The target is a GIY-YIG nuclease family protein from an Acetobacteraceae bacterium.

Target sequence, possibly a single domain: MSEYVYFLKDAEKELMKIGISKEPLAEAKSLPVKIDLEASRVLPFPDKMMAEAVMEELVHFLKAFEHGENTGWYTTEAKDDLLGQAEQLGITVEPLLQ

Starting nanobody, numbered sequentially rather than by an antibody scheme: DVQLQASGGGSVQAGGSLRLSCVASQNIDDFINMGWYRQVPGSQRERVALIPRRAIVYAGSVEGRFTISRDNAKNSIYLQMNNLKPEDSAVYYCRATGEYAYWGQGTQVTVSS

Here is the predicted structure of the unmutated complex.
């Protein structure tokens, strides 16, 4: 049973939503904005506690790019830093669409 | 409409310095992020330096050699490039991001051996 940290790219704006879900594709389809599914990425984890621990580490780097307060939306520059850090830590980065 | 004008490029020998400027047509406090990217023909644009609201982020290849700064009164950001290397040769673009991204016209930097 996997939990995912997801990075969902807004299809029109230079924004992405970052969060945790067991069903990241369903999360993408439920949002009130159009998501670029091919540009979106996920990080798989064995459980929610590991996903939350990684997400908490990522928040340290995300704050400078936040769009609004506590919205879960960030400018897209944050993605490159986070995915690069995830790969250095050995965390698998997967496309949202498999 | 947001307009960004980049300037300050030119030709220098390796080890030299250049200072790039980017002037926005509006108050730069309106953006979440501004920064510099560069592009060599046949490649995608790559990030060089970003100055979001509370932090500065550099590409590893330029860290310690380049300094990004902002002057809100002049609606400008700058890139001071020191100890230039031939691999720094590229067209440099400034970018500003809020909900949308805006790109300036490029300025050519050429570093000869």
């Amino acid at each position: 049973m996997s939990e995912y940290v997801y990075f969902l790219k807004d299809a029109e704006k230079e924004l992405m939503k970052i969060g945790i879900s067991k069903e990241p594709l369903a999360e993408a389809k439920s949002l009130p904005v159009k998501i670029d599914l091919e540009a979106s990425r996920v990080l798989p984890f064995p459980d929610k506690m590991m996903a939350e621990a990684v997400m908490e580490e990522l928040v340290h780097f995300l704050k400078a790019f936040e769009h609004g307060e506590n919205t879960g939306w960030y400018t897209t520059e944050a993605k490159d830093d986070l995915l690069g850090q995830a790969e250095q830590l050995g965390i698998t980065v997967e496309p949202l669409l498999q | 409409d947001v307009q960004l004008q980049a300037s300050g490029g030119g030709s220098v020998q390796a080890g030299g310095s250049l200072r790039l400027s980017c002037v926005a047509s509006q108050n730069i406090d309106d953006f979440i992020n501004m920064g510099w990217y560069r592009q060599v023909p046949g490649s995608q644009r790559e990030r060089v330096a970003l100055i979001p609201r509370r932090a500065i982020v550099y590409a590893g290849s330029v860290e310690g050699r380049f300094t990004i700064s902002r002057d809100n009164a002049k609606n400008s950001i700058y890139l001071q490039m020191n100890n230039l290397k031939p691999e720094d040769s590229a067209v440099y673009y400034c970018r500003a991001t809020g909900e949308y991204a805006y790109w300036g016209q490029g300025t050519q930097v050429t570093v000869s051996s």

Every structure and binding outcome here is a computational prediction, not a measurement.

Is the nanobody mutant carrying p.Asn33Leu and p.Arg53His worth pursuing for binding?

Result: No, it is predicted to bind worse than the starting design, which remains the incumbent. CDR1 trades a polar amide for a hydrocarbon, and CDR2 gives up a firm positive charge. Neither design docks in a reliable position, so contacts cannot explain the difference.

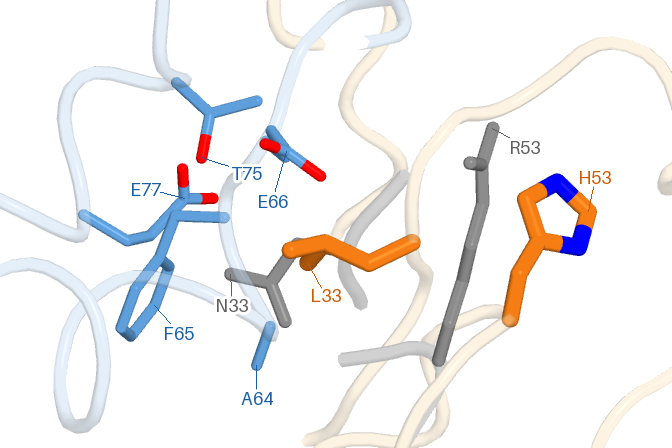
The p.Asn33Leu and p.Arg53His sites with target Ala64, Phe65, Glu66, Thr75 and Glu77, showing old side chains in gray, new ones in orange and target residues in blue. The close-ups each come from a single predicted structure, whose polar contacts are dashed; the discussion ignores those that don't recur across predictions.

Could you say whether p.Asn33Arg, p.Leu50Phe, p.Pro52Ala and p.Glu99Lys together are favourable for binding?

Result: Unfavourable, by prediction, and the incumbent stays. The mutant adds positive charge in CDR1 and CDR3, while CDR2 gains an aromatic ring and loses a proline. Its placement is as uncertain as before, leaving no contacts to interpret.

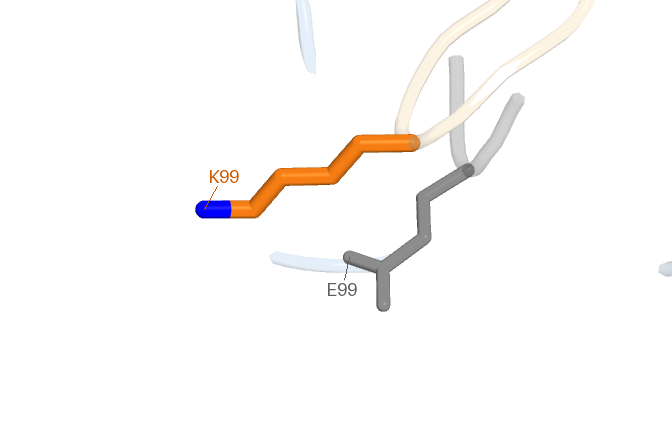
The p.Glu99Lys site, with the old binder laid onto the new pose and no target residue near enough to draw.

Does pairing p.Arg54Gly with p.Tyr100Arg favour or disfavour binding?

Result: It disfavours modelled binding and is dropped. CDR2 loses a long cationic side chain, and CDR3 gains one in place of a ring. Without a dependable pose, the cause is unclear.

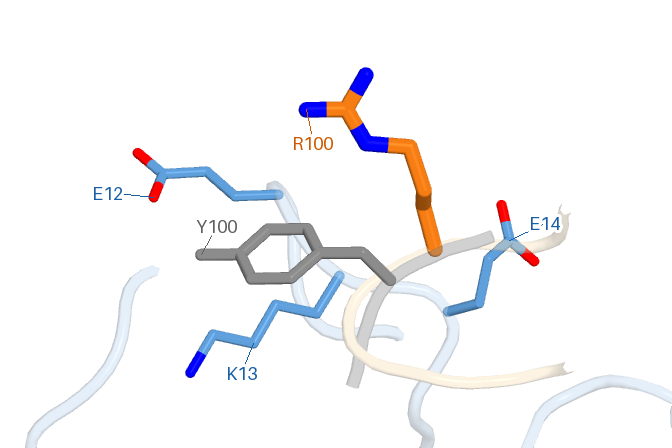
The p.Tyr100Arg site with target Glu12, Lys13 and Glu14.

Is there any binding benefit from p.Ile32Tyr with p.Tyr100Asp?

Result: None; the pair is a predicted liability and is set aside. CDR1 becomes bulkier, and CDR3 exchanges an aromatic residue for a short acid. Again, there is no trustworthy interface to inspect.

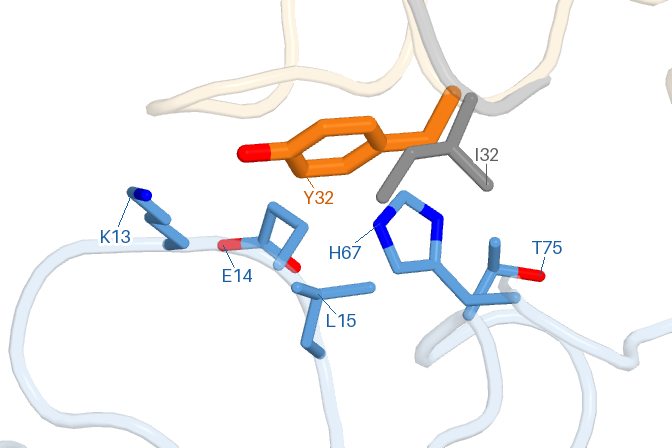
The p.Ile32Tyr site with target Lys13, Glu14, Leu15, His67 and Thr75, the old binder laid onto the new pose.

Is the mutant with p.Pro52Gly and p.Ala55Gly worth pursuing?

Result: Yes, it is predicted to bind far better and becomes the incumbent. A credible pose now emerges, with both CDR2 glycines beside a target helix. Gly52 just grazes target Ala64, and Gly55 lies lightly against target Lys63 and Ala64.

Such faint contacts hardly explain so large a gain. Glycine has no side chain and permits unusual backbone angles, so the loop may now fit against the helix and let other residues engage. The share due to each mutation is unknown.

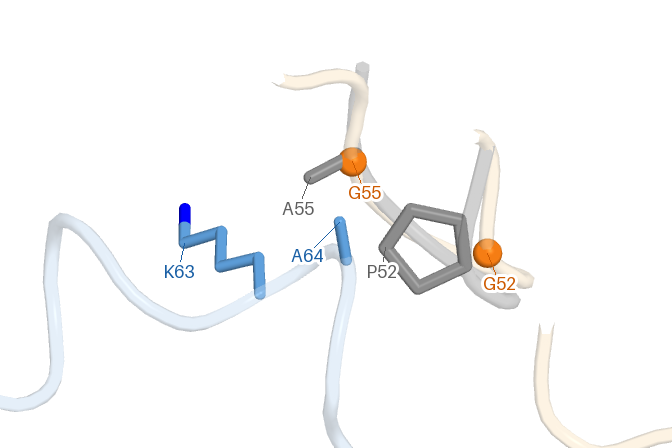
The p.Pro52Gly and p.Ala55Gly sites with target Lys63 and Ala64, the old binder laid onto the new pose.

Would p.Ile32Asn, p.Val57Ile, p.Thr97His and p.Glu99Asp make a favourable set of changes?

Result: Yes, predicted binding improves, and all four enter the incumbent. In CDR1, Asn32 rests on target His67 and Thr75 as isoleucine did, but its amide adds a hydrogen bond to His67. In CDR2, the longer Ile57 keeps valine's contact with target Phe65 and also reaches Ala64.

In CDR3, His97 still lies against target Thr75 and adds a hydrogen bond to the backbone of target Glu14. Asp99 preserves glutamate's packing and salt bridge with target Lys13, and its backbone-to-backbone hydrogen bond with Glu14.

Elsewhere, binder Leu50 gains contact with target Ala64, while framework Tyr37 packs against target Glu77 and framework Arg47 forms a salt bridge with it. Adding hydrogen bonds while preserving packing plausibly helps, though no single mutation can take the credit.

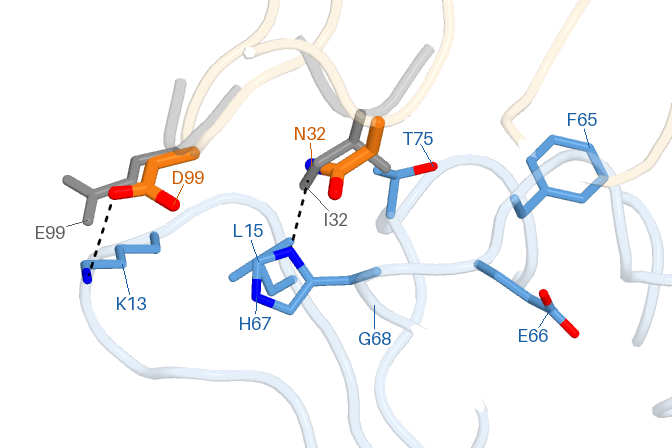
The p.Ile32Asn and p.Glu99Asp sites with target residues including Lys13, Leu15, His67 and Thr75.

Do p.Ile57Trp and p.Tyr100Leu together favour or disfavour binding?

Result: They strongly disfavour predicted binding, so the incumbent stands. Trp57 retains contact with target Phe65 but loses Ala64. Tyr100 lay against the target loop of Glu12, Lys13 and Glu14, which Leu100 only skims.

Contacts around target Glu77 also rearrange. Binder Tyr37 loses its hydrogen bond and packing there, and Arg47 trades its salt bridge for a hydrogen bond to the Glu77 backbone. Binder Asn33 gains a hydrogen bond to Glu77 and Leu50 leans on it, evidently without compensating. The bulky indole may shift the binder, or leucine may cover the loop too poorly.

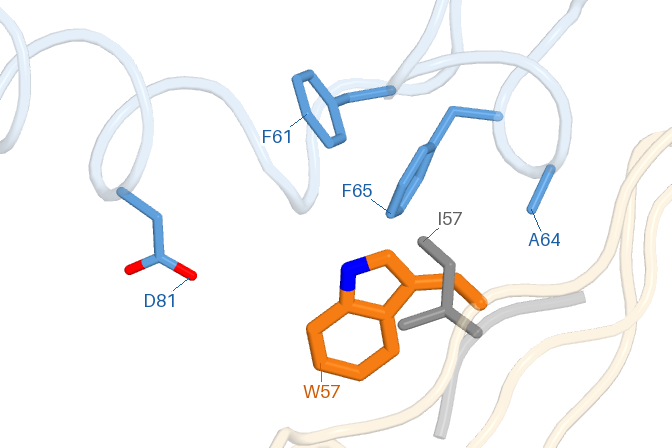
The p.Ile57Trp site with target Phe61, Ala64, Phe65 and Asp81.

Any binding benefit from p.Arg53Leu with p.Asp99Asn?

Result: None; modelled binding is worse, and neither is kept. Leu53 makes fuller contact with target Gly68 than arginine did. Asn99 keeps the packing on target Lys13 and the backbone bond to Glu14, but its neutral amide cannot form the salt bridge. Binder Asn32 also slips off target Thr75. The lost charge pair is a plausible cause, although it is not tested alone.

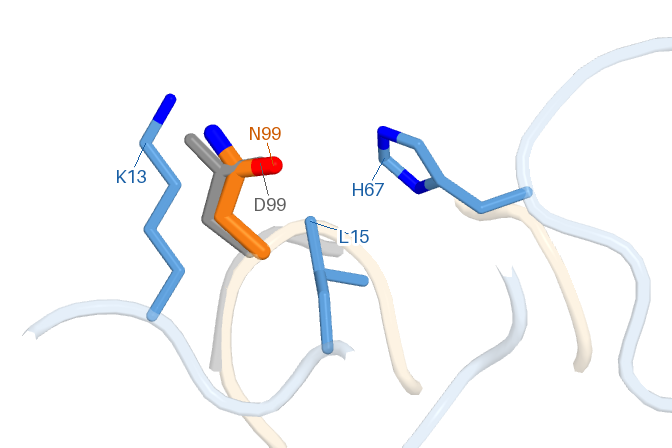
The p.Asp99Asn site with target Lys13, Leu15 and His67.

Is the mutant combining p.Asn32Ile, p.Arg54Ser, p.His97Leu and p.Gly98Asn worth pursuing?

Result: No, it is predicted to bind far worse and is discarded. It has no reliable pose. In the incumbent, Asn32 and His97 hydrogen-bond to target His67 and the Glu14 backbone, which hydrocarbon side chains cannot do. Arg54 forms salt bridges with target Glu66 and Glu69, impossible for serine. Gly98 sits just within reach of target Leu15 and Thr75, where asparagine might be crowded. Any of these could contribute.

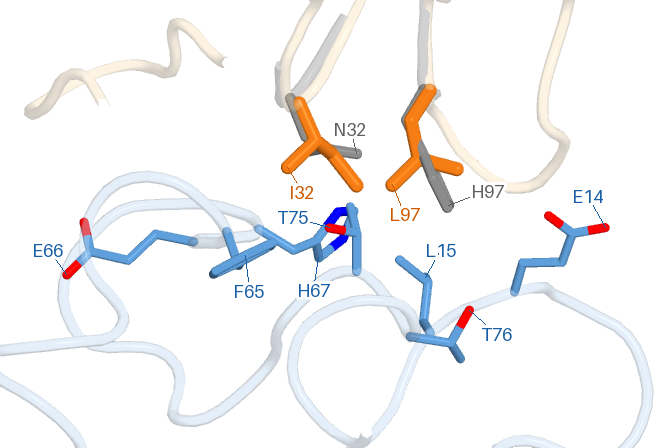
The p.Asn32Ile and p.His97Leu sites with target residues including Glu14, His67 and Thr75, the mutant laid onto the earlier pose.

Could you say whether p.Leu50Phe with p.Gly55Ser is favourable?

Result: It is highly unfavourable in the prediction, and the incumbent is unchanged. Leu50 nestles against target Ala64 and Phe65, with Gly55 beside Lys63 and Ala64. Both mutations add bulk where CDR2 meets the helix, and the pose becomes uncertain. Crowding or reduced loop flexibility may be responsible.

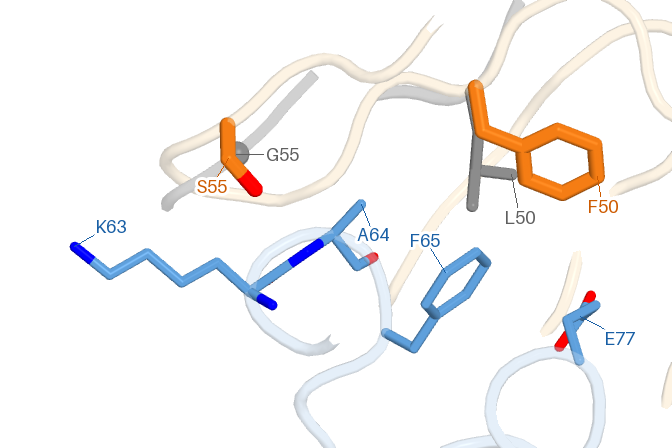
The p.Leu50Phe and p.Gly55Ser sites with target Lys63, Ala64, Phe65 and Glu77.

Does p.Arg53Lys with p.Ala101Pro favour or disfavour binding?

Result: It favours predicted binding, and this mutant becomes the incumbent. Arg53 only brushed target Gly68, and Lys53 keeps the charge without any steady contact. In CDR3, Ala101 made a backbone hydrogen bond to target Glu14. Proline has no backbone NH to donate, and packs against Glu14 instead.

Binder His97 also gains packing on Glu14, while Tyr100 gives it up. Proline may hold CDR3 in a suitable shape, but that is an inference, and a contribution from Lys53 cannot be excluded.

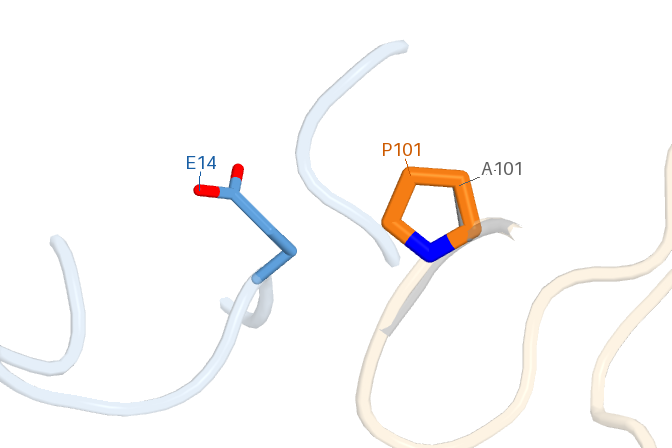
The p.Ala101Pro site with target Glu14.

Is there any benefit from p.Leu50Met, p.Arg95Ala, p.His97Leu and p.Tyr100Lys together?

Result: None; they are a large predicted liability and are not retained. No convincing pose remains. Alanine cannot reproduce the salt bridge and packing of Arg95, at the base of CDR3, with target Glu77. Leucine cannot supply His97's hydrogen bond. Tyr100 packs against target Glu12 and Lys13 and hydrogen-bonds to the Glu12 backbone, whereas lysine would bring a like charge near Lys13. Methionine also reshapes the contact with target Ala64 and Phe65. These effects cannot be separated.

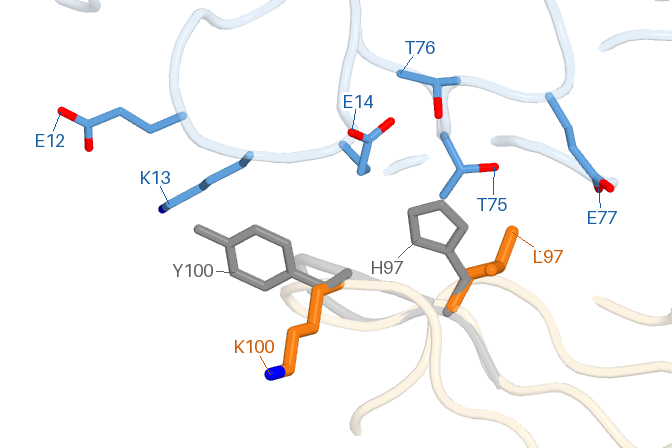
The p.His97Leu and p.Tyr100Lys sites with target Glu12 to Glu14 and Thr75 to Glu77, the mutant laid onto the earlier pose.

Is the mutant with p.Asn33Thr, p.Leu50Tyr, p.Arg54Pro and p.Gly55Ser worth pursuing?

Result: No, its predicted binding is far worse, and the incumbent holds. The mutant cannot be placed with confidence. Asn33 hydrogen-bonds to target Thr75 and the Ala64 backbone, a span that threonine may be too short to bridge. Tyr50 and Ser55 add bulk beside the target helix. Pro54 removes a positive charge near target Lys63, but also forfeits the salt bridges to Glu66 and Glu69 and constrains the loop.

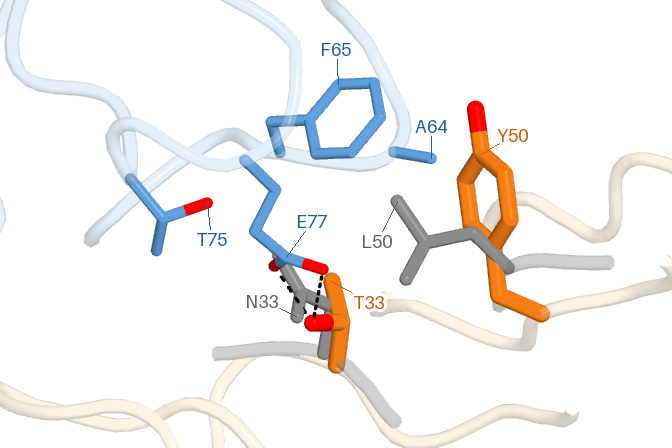
The p.Leu50Tyr and p.Asn33Thr sites with target Ala64, Phe65, Thr75 and Glu77.

Would p.Gly52Asp with p.Arg95Pro be a favourable change?

Result: No, it is markedly unfavourable for modelled binding and is rejected. The pose is no longer dependable. Aspartate puts bulk and charge where glycine skirted target Ala64. Proline removes the partner of target Glu77 and may distort the base of CDR3. Either could account for the decline.

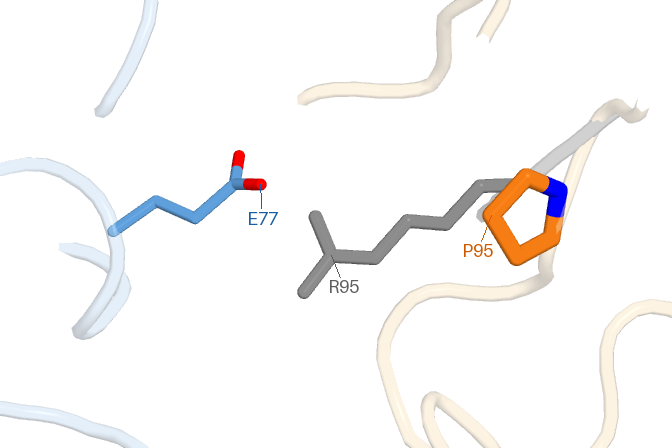
The p.Arg95Pro site with target Glu77, the mutant laid onto the earlier pose.

Do p.Arg54Ser and p.His97Asn favour or disfavour binding?

Result: Together they strongly disfavour predicted binding and are left behind. There is no reliable pose. Serine cannot pair ionically with target Glu66 and Glu69. Asparagine can donate a hydrogen bond, but may lack the reach and flat ring with which His97 meets target Glu14 and Thr75. Staying polar at both positions appears insufficient.

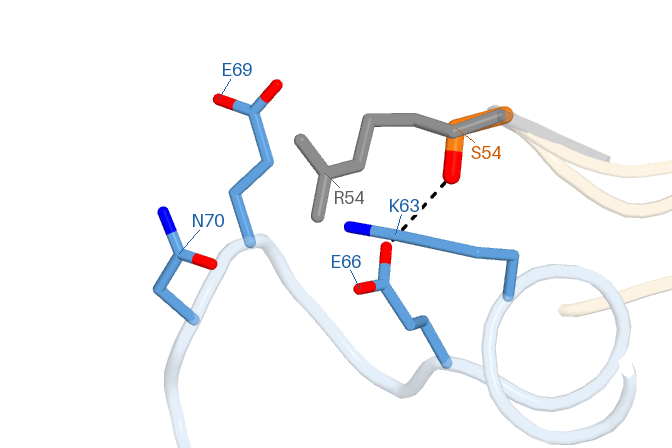
The p.Arg54Ser site with target Lys63, Glu66, Glu69 and Asn70.

Any binding benefit from p.Leu50His with p.Arg95Met?

Result: None; the predicted loss is large, and the incumbent remains. The docking again becomes uncertain. Histidine brings a polar ring to the nonpolar patch of target Ala64 and Phe65. Methionine keeps much of arginine's length but offers target Glu77 no charge. All the Arg95 replacements so far lose that charge and fare badly, though always alongside other mutations.

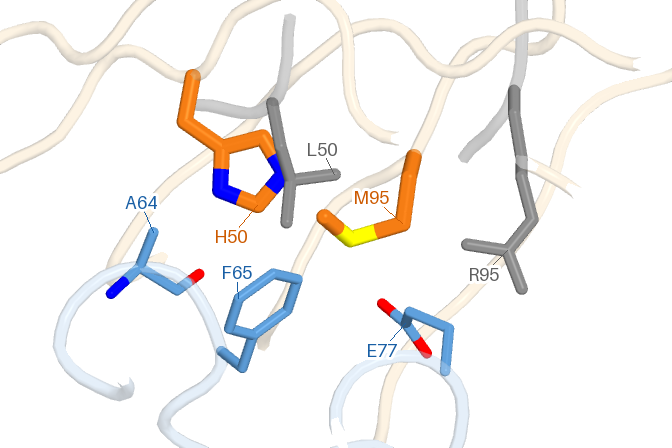
The p.Leu50His and p.Arg95Met sites with target Ala64, Phe65 and Glu77.

Is the mutant with p.Asn32Ile and p.His97Thr worth pursuing?

Result: No, it is predicted to bind far worse, so Asn32 and His97 stay. Both positions revert to their starting residues, and this time the contacts remain readable. Ile32 still packs against target His67 and Thr75 but lacks the hydrogen bond. Thr97 keeps target Thr75 but loses both the bond and the packing with Glu14.

Binder Tyr100 also loses its packing on target Glu12 and Lys13, and Pro101 on Glu14. This suggests that the two polar side chains, singly or together, help seat CDR3 against that loop.

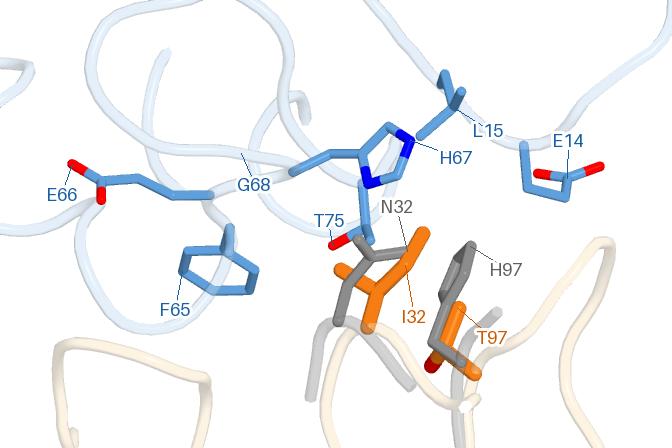
The p.Asn32Ile and p.His97Thr sites with target residues including Glu14, Leu15, His67 and Thr75.

Could you say whether p.Asn33Tyr with p.Asp99Trp is favourable?

Result: It is very unfavourable by prediction, and neither is carried forward. Large rings replace small polar groups, and no credible pose survives. Tyrosine probably cannot fit where Asn33 links target Ala64 and Thr75, and tryptophan cannot make Asp99's salt bridge with target Lys13.

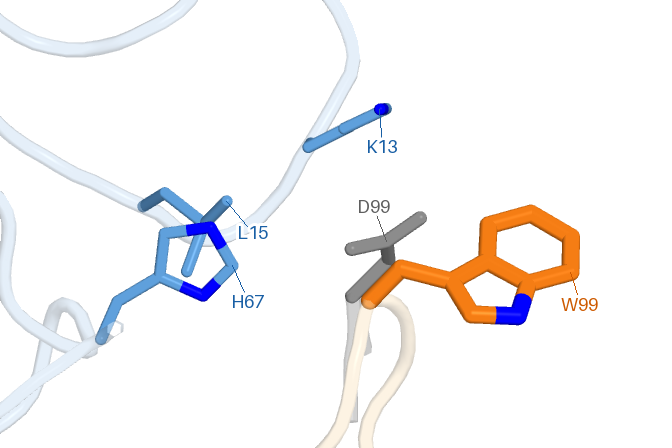
The p.Asp99Trp site with target Lys13, Leu15 and His67, the mutant laid onto the earlier pose.

Do p.Gly55Leu, p.Asp99Glu, p.Tyr100Ile and p.Pro101Leu together favour or disfavour binding?

Result: They greatly disfavour modelled binding, and the incumbent is retained. The mutant's placement is uncertain. Glu99 paired with target Lys13 in an earlier incumbent, making it the least obvious suspect. Leu55 may crowd target Lys63 and Ala64, Ile100 lacks the ring that covered Glu12 and Lys13, and Leu101 gives up proline's rigidity beside Glu14.

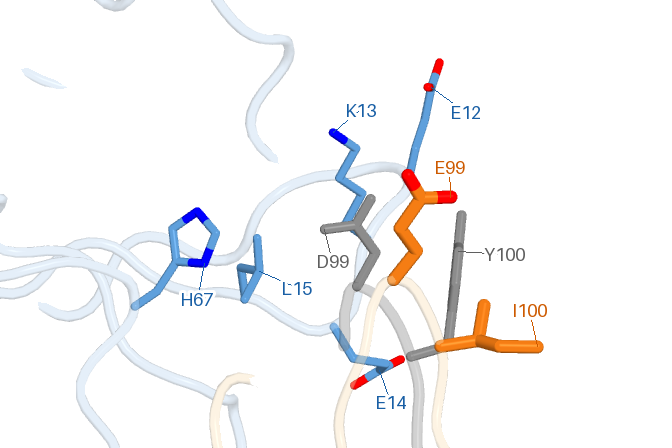
The p.Asp99Glu and p.Tyr100Ile sites with target Glu12, Lys13, Glu14, Leu15 and His67, the mutant laid onto the earlier pose.

The best design overall is the incumbent carrying p.Ile32Asn, p.Pro52Gly, p.Arg53Lys, p.Ala55Gly, p.Val57Ile, p.Thr97His, p.Glu99Asp and p.Ala101Pro. It has a confidently modelled interface and is predicted to bind far better than the start.

Final sequence: DVQLQASGGGSVQAGGSLRLSCVASQNIDDFNNMGWYRQVPGSQRERVALIGKRGIIYAGSVEGRFTISRDNAKNSIYLQMNNLKPEDSAVYYCRAHGDYPYWGQGTQVTVSS

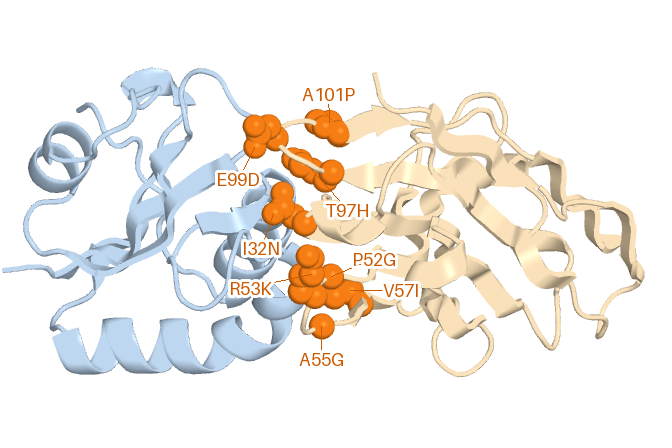
The whole final complex, with the target in pale blue, the binder in pale orange and side chains that differ from the start as orange spheres.

Because mutations always came in groups, the preferences at individual positions are inferences. Against the target helix, the predictions favour medium-sized aliphatic residues: binder Leu50 on target Ala64 and Phe65, and Ile57 on both of these and Phe61. They also favour glycines at binder positions 52 and 55, probably for clearance or flexibility.

Around that patch, they favour complementary charges. Binder Arg54 meets target Glu66 and Glu69, Arg95 meets Glu77, framework Arg47 meets Glu77 and Asp81, and Asp99 meets Lys13. Well-fitted polar groups complete the interface, with binder Asn32 bonding to target His67, Asn33 to Ala64 and Thr75, Tyr37 to Glu77, and His97 to the Glu14 backbone. Binder Tyr100 and Pro101 cover the target loop from Glu12 to Glu14.

The predictions argue against adding bulk where CDR2 meets the helix, neutralising the salt-bridging residues, removing the ring at binder position 100, and replacing the hydrogen-bonding side chains with ones that only pack.